User: An arginine stands out on one helix of the target, lysozyme. How does this antibody Fv meet it?

Lysozyme: MDEDNEAQLVVELRVDEGVRYTPYRDTKGFLTVGAGHNLDASPLPDGWTYPLTDDLVNVLLESDLQNVFDDLDNALPWWRGMDDVRQRVICNMCFNLGLTKLLGFRNTLTAMRQGRYADAATGMLASAWASQVGARAARLANMMKNGV

Starting Fv: VH: QVQLVESGGGVVRPGRSLRLSCAASGFTVENIEANWVRQAPGKGLEWVAYINTFFDITYYRDSVKGRFTISRDDSKNTLYLQMNSLRTEDTAVYYCARIADEEDEDYYPPLGMDVWGLGTTVTVSS VL: DIVMTQSPLSLSVTPGEPASISCRSSQSLVERDGSTDLDWYLQKPGHSPQLLIYLVSNRASGVPDRFSGSGSGTEYTLKISRVEAEDVGVYYCMQSRLSNKTFGQGTKLEIK

The two are predicted to dock like this:
């Protein structure tokens, strides 16, 4: 993913995940900070103090995104061949779901791989995931369908 | 009717190899997720390995990484577990189990392991 | 690894009475998408395991409605509203949140 596209993804994920500058336990019990950063899985670097700055929130988010890129490169290497917008969609989905659950979207991912983006958007909206995340899924499906 | 049948278990000495088979009927192994799960005598269930055949992704429990390998033969509609460098602690009944899906729909989130085989017994003893 | 701890490890129940089995995880099983990858399995004596409950509270096909699952975060419960003789066996919770999947130790249910 090129640098400008990654910067746009960071903006979108900050909105979708919300941003917190001090640790909290979300309703799911995760110790969390920044834009959805799981402190139980990935402790902060030594010397960091709260509240975090926006720059440090972005550092954490970009580090977490590198794990998403590594996962997608390993499992779905064709993902980098999509346009910038659709790259952001699949990364956002993987960030939200994790790789294992994303791989359950077999028909949807097949449609993406084949460039059948309207069919992929339909698959996204038909999922239980869409019911759980609501407007996030609707926006991402529109981006998948329309490329904007 | 969907079915899984394991075979290839036996008695072997430590350090030897076995290949387990998991033959599927009523669905194809080309587009599935499955686990191998084992149960030592008198013990509980233990996950061993996972395969997603659609994307060719595998995961292994740490104690078997580098020794066990999942593979498939789509022409025989069969999954395999190649077990090398067997140890006495690998002694167990080995099950293969399919993770549920909706063939014509995406199945997010995963629906659990809905089809299990009857198991095949592996005994590793000196 | 996520450690799954079941309680009790064994219970004896009079037919028709309720039973409750708990499962505690060493870390939250709730994903970013709100889903919770916690399943329950029953292994009847001499049989392969069978799926009872997936995603905390969804009954698998053919599972009677006397079985129910609940919980969130790190604590989960399987309840049987009225135990029947066919419910005898060992119950396992399992997490699939991580690629390295883990089962609880099992809870043996017997009839008094």
């Amino acid at each position: 993913m090129d640098e400008d596209n990654e910067a746009q993804l960071v903006v979108e994920l900050r909105v979708d995940e919300g941003v917190r500058y001090t640790p909290y336990r979300d309703t799911k019990g995760f110790l969390t900070v920044g834009a959805g950063h799981n402190l139980d899985a990935s402790p902060l670097p030594d010397g960091w103090t709260y509240p975090l700055t926006d720059d440090l929130v972005n550092v954490l988010l970009e580090s977490d995104l590198q794990n998403v890129f590594d996962d997608l490169d390993n499992a779905l290497p064709w993902w980098r061949g999509m346009d910038d917008v659709r790259q952001r969609v699949i990364c956002n989905m993987c960030f939200n779901l994790g790789l294992t659950k994303l791989l359950g979207f077999r028909n949807t991912l097949t449609a993406m791989r084949q460039g059948r983006y309207a069919d992929a958007a339909t698959g996204m909206l038909a999922s239980a995931w869409a019911s759980q995340v609501g407007a996030r899924a609707a926006r991402l499906a529109n981006m998948m369908k329309n490329g904007v | 009717q969907v079915q899984l049948v394991e075979s290839g278990g036996g008695v072997v000495r430590p350090g030897r190899s076995l290949r387990l088979s998991c033959a599927a009927s009523g669905f194809t192994v080309e587009n599935i997720e499955a686990n191998w799960v084992r149960q030592a005598p008198g013990k509980g269930l233990e996950w061993v390995a996972y395969i997603n055949t659609f994307f060719d992704i595998t995961y292994y429990r740490d104690s078997v990484k580098g020794r066990f390998t999942i593979s498939r033969d789509d022409s025989k509609n069969t999954l395999y577990l190649q077990m090398n460098s067997l140890r006495t602690e690998d002694t167990a009944v080995y099950y293969c189990a399919r993770i549920a899906d909706e063939e014509d729909e995406d199945y997010y989130p995963p629906l659990g392991m809905d089809v299990w085989g009857l198991g095949t017994t592996v005994t590793v003893s000196s | 690894d996520i450690v799954m701890t079941q309680s009790p490890l064994s219970l004896s129940v009079t037919p028709g009475e309720p039973a409750s089995i708990s499962c505690r995880s060493s870390q939250s099983l709730v994903e970013r998408d709100g889903s919770t990858d916690l399943d329950w399995y029953l292994q009847k004596p001499g049989h392969s395991p069978q799926l009872l409950i997936y995603l905390v509270s969804n009954r698998a096909s053919g599972v009677p409605d006397r079985f129910s699952g609940s919980g969130s975060g790190t604590e989960y419960t399987l309840k049987i509203s009225r135990v029947e003789a066919e419910d005898v066996g060992v119950y396992y919770c399992m997490q699939s949140r991580l690629s390295n999947k883990t089962f609880g130790q099992g809870t043996k249910l017997e009839i008094k």

Advisor: That is Arg106, which forms a salt bridge with H:Asp101 and lies against H:Phe54 and H:Tyr107. H: and L: mark the heavy and light chains, unprefixed residues are lysozyme's, and numbering is sequential along each chain. All structures and binding effects here are computed, not measured.

User: Call the running best design the template. What does H:Tyr107→Phe/L:Arg32→Asn do to it?

Advisor: Computed binding goes down. H:Tyr107 has a backbone hydrogen bond to Gly104, while L:Arg32 pairs with Glu17 and bonds to the Gly36 and Phe95 backbones. The variant cannot be placed reliably, and neither mutation can be singled out.

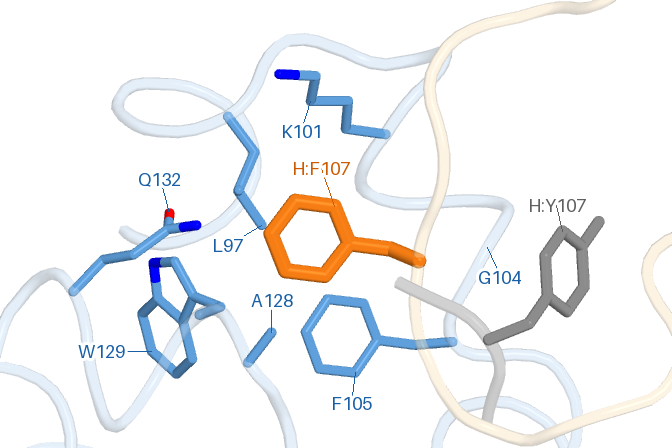
H:Tyr107→Phe near Lys101, Gly104 and Phe105, with the old side chain gray, the new one orange and target residues blue. The close-ups each come from a single predicted structure, whose polar contacts are dashed; some don't hold up in repeat predictions, and the text doesn't count them.

User: What about H:Asp104→Asn?

Advisor: It scores level with the template and is not kept. The aspartate only grazes Asn107, and the asparagine finds no lasting partner. Hydrogen bonds from H:Asn31 and H:Asp106 to Arg106 disappear without evident cost.

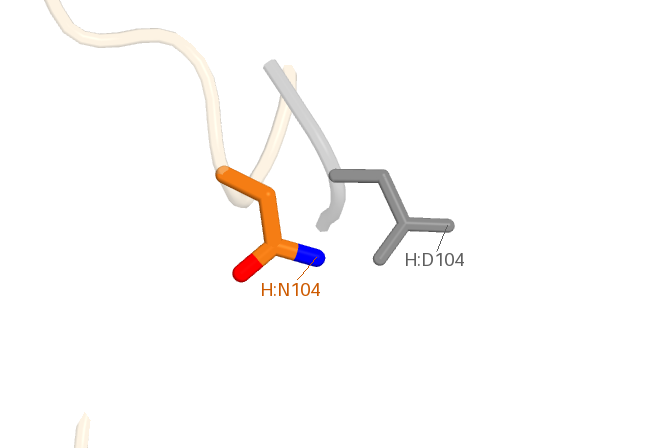
H:Asp104→Asn, with the old binder overlaid on the new pose and no target residue close enough to draw.

User: And H:Phe55→Leu?

Advisor: This is predicted to impair binding severely. The ring rests on a hydrophobic patch of Leu76, Leu103 and Leu109, and the variant has no dependable pose. In this template, the smaller leucine may cover too little.

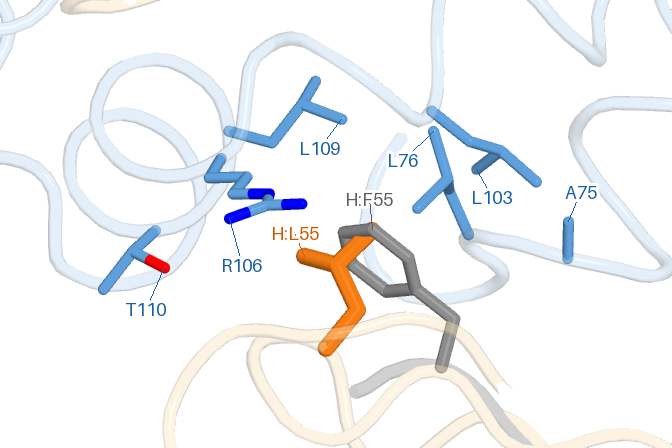
H:Phe55→Leu beside Leu76, Leu103 and Leu109.

User: How does H:Glu105→Asp/L:Glu31→Arg/L:Asp33→Leu fare?

Advisor: It scores far below the template. Both glutamates make only marginal contact, whereas L:Asp33 touches Leu97 and forms a salt bridge with Lys101. The light-chain loop becomes more positive near that lysine, which might hurt, but no trustworthy pose shows the cause.

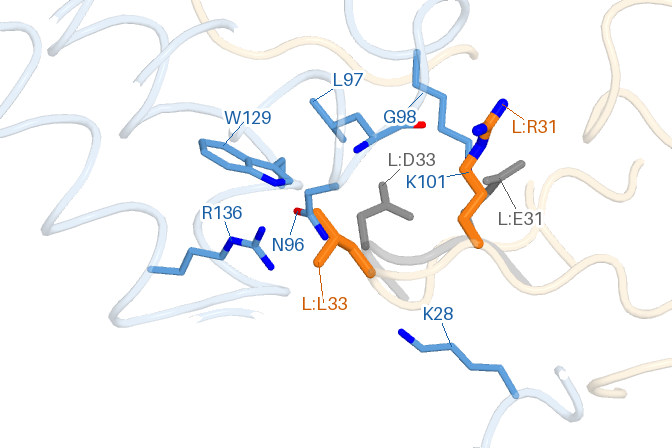
L:Glu31→Arg/L:Asp33→Leu overlaid on the earlier pose, near Lys28, Leu97 and Lys101.

User: What happens with L:Asp33→Gly?

Advisor: Computed binding goes up sharply, and this becomes the template. Glycine trades the Lys101 salt bridge and Leu97 contact for a backbone hydrogen bond to Lys101. Nearby, L:Ser28 and L:Val30 gain contacts with Asp40, L:Glu31 settles against Gly98, Leu99 and Thr100, and L:Arg32 now pairs with Asp64. Losing the side chain probably lets the loop seat better, outweighing lost hydrogen bonds to Arg106 and the approach of L:Glu31 to the like-charged Asp71.

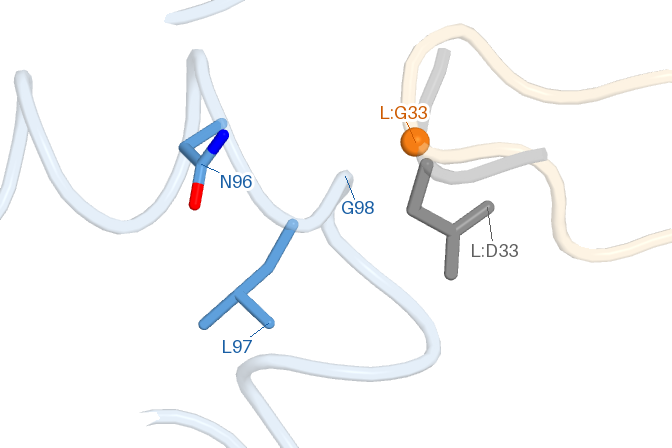
L:Asp33→Gly near Asn96, Leu97 and Gly98, with the old binder overlaid on the new pose.

User: And L:Arg32→Asn by itself?

Advisor: Computed binding goes down steeply. Asparagine bonds to the Asn38 backbone but loses arginine's links to Gly36, Phe95 and Asp64, and L:Glu31 loses its packing against Gly98 and Thr100. Both reach and positive charge seem to matter.

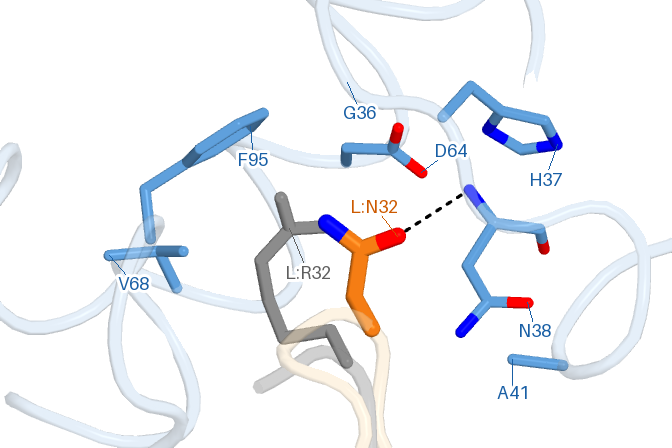
L:Arg32→Asn among Gly36, Asn38, Asp64 and Phe95.

User: What comes of H:Asn52→His/H:Phe55→Leu/H:Tyr107→Phe?

Advisor: The variant scores far below the template. H:His52 newly reaches Arg106, and H:Phe107 extends beyond Lys101 to Leu97, Phe105, Ala128 and Trp129. H:Leu55, however, keeps only Leu109 of the ring's partners. That thinner packing may contribute, though this round cannot separate the mutations.

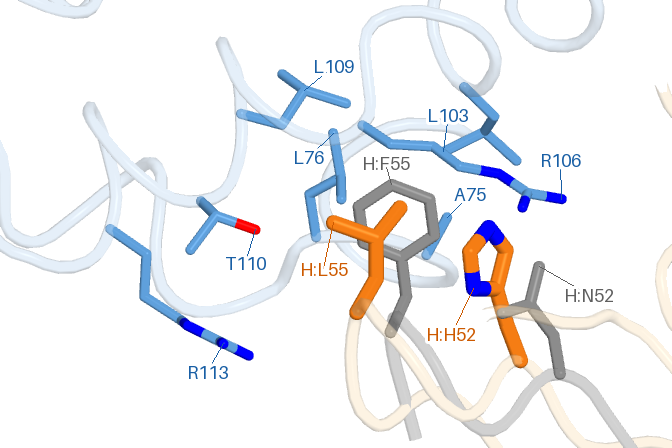
H:Asn52→His/H:Phe55→Leu near Leu76, Leu103, Arg106 and Leu109.

User: How about H:Asp106→Ser/H:Tyr107→Asp/L:Val30→Phe?

Advisor: Together they are predicted to impair binding greatly. Contact at heavy-chain position 106 stays faint, while H:Asp107 leaves Lys101 and hydrogen-bonds to Asn107 and Thr108. L:Phe30 meets Lys28 instead of Asp40 and Ala41. The pose shifts and the salt bridge from H:Asp56 to Arg113 breaks, so the new bonds apparently fail to repay the losses.

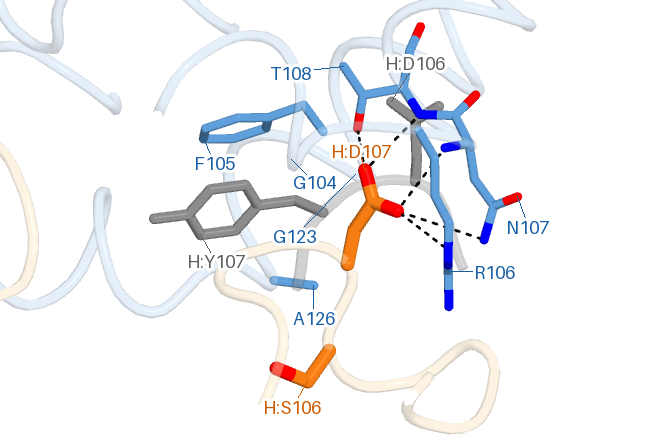
H:Asp106→Ser/H:Tyr107→Asp near Phe105, Asn107 and Thr108, with the old binder overlaid on the new pose.

User: What does H:Asp104→Asn/L:Ser28→Ile/L:Arg32→Tyr do?

Advisor: Computed binding goes far down. H:Asp104 has no stable contact to lose, but isoleucine lacks the hydroxyl that serine can offer the Asp40 backbone, and tyrosine cannot replace arginine's salt bridge to Asp64. These are only plausible causes, since the variant's placement is uncertain.

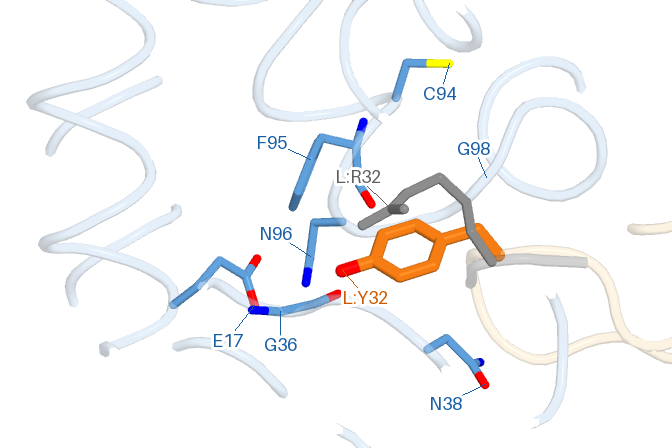
L:Arg32→Tyr overlaid on the earlier pose, near Glu17, Gly36 and Phe95.

User: And a round with H:Tyr108→Trp/L:Glu31→Tyr/L:Arg32→Ser?

Advisor: It scores below the template by a wide margin. H:Tyr108 merely brushes Gly104, but L:Glu31 hydrogen-bonds to Leu99 and Thr100, and serine is too short to span arginine's partners. No convincing pose emerges, so disruption of this loop's polar network remains an inference.

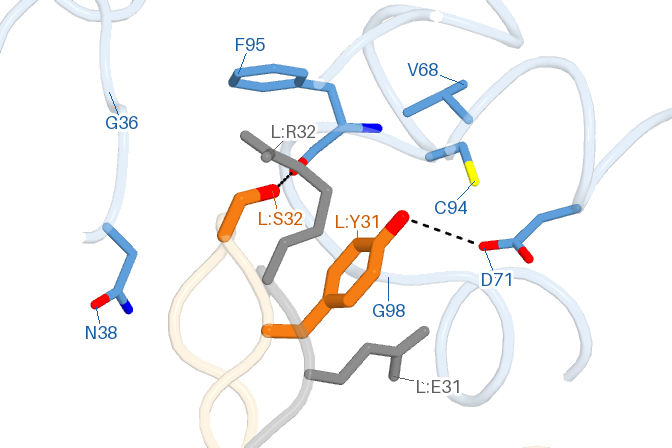
L:Glu31→Tyr/L:Arg32→Ser near Gly36, Asp71, Phe95 and Gly98.

User: Where does H:Glu103→Arg/H:Tyr107→Phe/L:Asp37→Leu land?

Advisor: It scores above the template and replaces it. Where tyrosine rests only on Lys101, H:Phe107 also meets Leu97, Phe105, Ala128 and Trp129, and H:Ile57 gains Leu103. H:Arg103 brings a previously idle position near the like-charged Arg106, and L:Leu37 gives up a hydrogen bond to Thr100. Broader hydrophobic packing may outweigh those costs, but H:Phe107 also appears in losing combinations and is never tested alone.

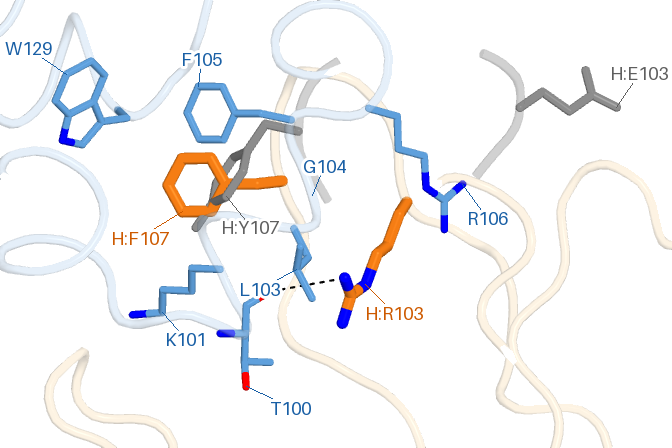
H:Glu103→Arg/H:Tyr107→Phe near Lys101, Phe105, Arg106 and Trp129.

User: What about H:Phe55→Leu/L:Ser35→Leu?

Advisor: The pair is predicted to improve binding and is carried forward. H:Leu55 keeps Leu103 and Leu109 while losing Leu76 and Arg106. L:Leu35 lies against Thr100 and Lys101, where serine hardly reaches the lysine, and H:Phe54 gains Asn107. Since H:Phe55→Leu alone scores far below the starting design, its partner mutation or the changed template probably compensates.

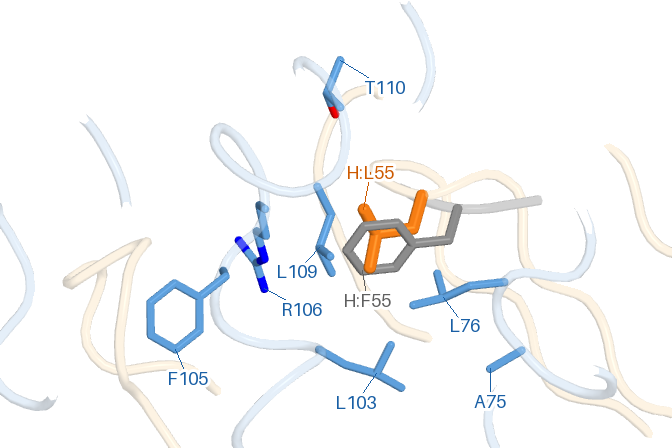
H:Phe55→Leu beside Leu76, Leu103, Arg106 and Leu109.

User: How does H:Asp101→Glu/H:Pro109→Met/L:Leu98→Val compare?

Advisor: Computed binding goes up, and all three mutations join the template. The longer H:Glu101 preserves the Arg106 salt bridge, and H:Asn31 regains its backbone hydrogen bond to that arginine. H:Met109 just skims Lys101, where proline has no steady contact, and light-chain position 98 stays unengaged. A better fit around Arg106 is possible, but the contacts explain little.

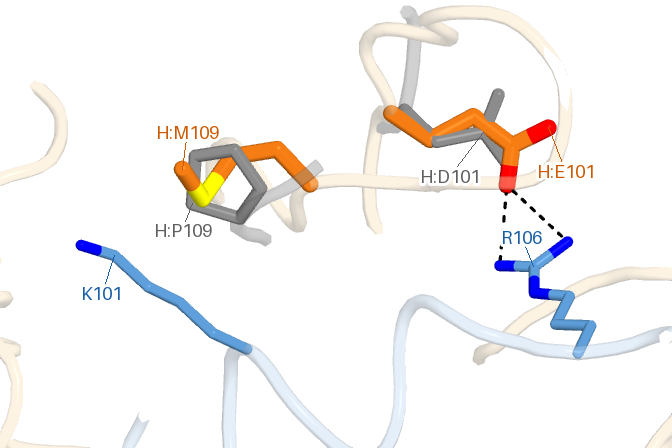
H:Asp101→Glu/H:Pro109→Met with Lys101 and Arg106.

User: And H:Ile57→Met/L:Gly33→Ile?

Advisor: This is predicted to impair binding heavily. Methionine keeps Leu103 but loses Ala75. L:Ile33 touches Leu97 in place of glycine's backbone bond to Lys101, and L:Glu31 slips off Leu99. That fits a loop that seats best without a side chain here, though the methionine may share the blame.

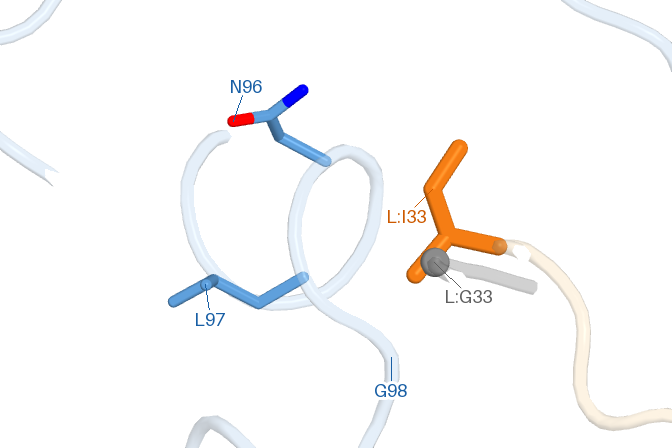
L:Gly33→Ile near Asn96, Leu97 and Gly98.

User: Which design is best overall?

Advisor: The template from round thirteen, which scores far above the start. It carries H:Phe55→Leu/H:Asp101→Glu/H:Glu103→Arg/H:Tyr107→Phe/H:Pro109→Met and L:Asp33→Gly/L:Ser35→Leu/L:Asp37→Leu/L:Leu98→Val, and its interface is predicted with confidence.

Final Fv: VH: QVQLVESGGGVVRPGRSLRLSCAASGFTVENIEANWVRQAPGKGLEWVAYINTFLDITYYRDSVKGRFTISRDDSKNTLYLQMNSLRTEDTAVYYCARIAEERDEDFYMPLGMDVWGLGTTVTVSS VL: DIVMTQSPLSLSVTPGEPASISCRSSQSLVERGGLTLLDWYLQKPGHSPQLLIYLVSNRASGVPDRFSGSGSGTEYTLKISRVEAEDVGVYYCMQSRVSNKTFGQGTKLEIK

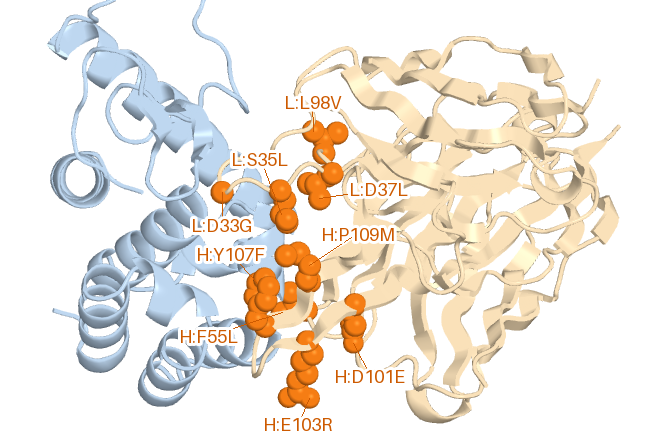
The final complex, with lysozyme pale blue, the Fv pale orange and side chains that differ from the start as orange spheres.

User: So what does this target want from a binder?

Advisor: The predictions favor acidic partners for its arginines: H:Glu33 and H:Glu101 for Arg106, and H:Asp56 for Arg113. Around them they favor hydrophobic cover, with H:Phe54 against Arg106, H:Leu55 and H:Ile57 on the Leu103 patch, H:Phe107 on Lys101 and Phe105, and L:Leu35 along Thr100 and Lys101.

The clearest preferences, each isolated by a single mutation, are a long, positive L:Arg32 reaching Asp64 and the target backbone, and a tiny L:Gly33 beside it. Their neighbor L:Glu31 supplies hydrogen bonds to Thr100. The predictions argue against replacing that arginine, putting bulk in place of that glycine, or thinning the packing at heavy-chain position 55 without support elsewhere.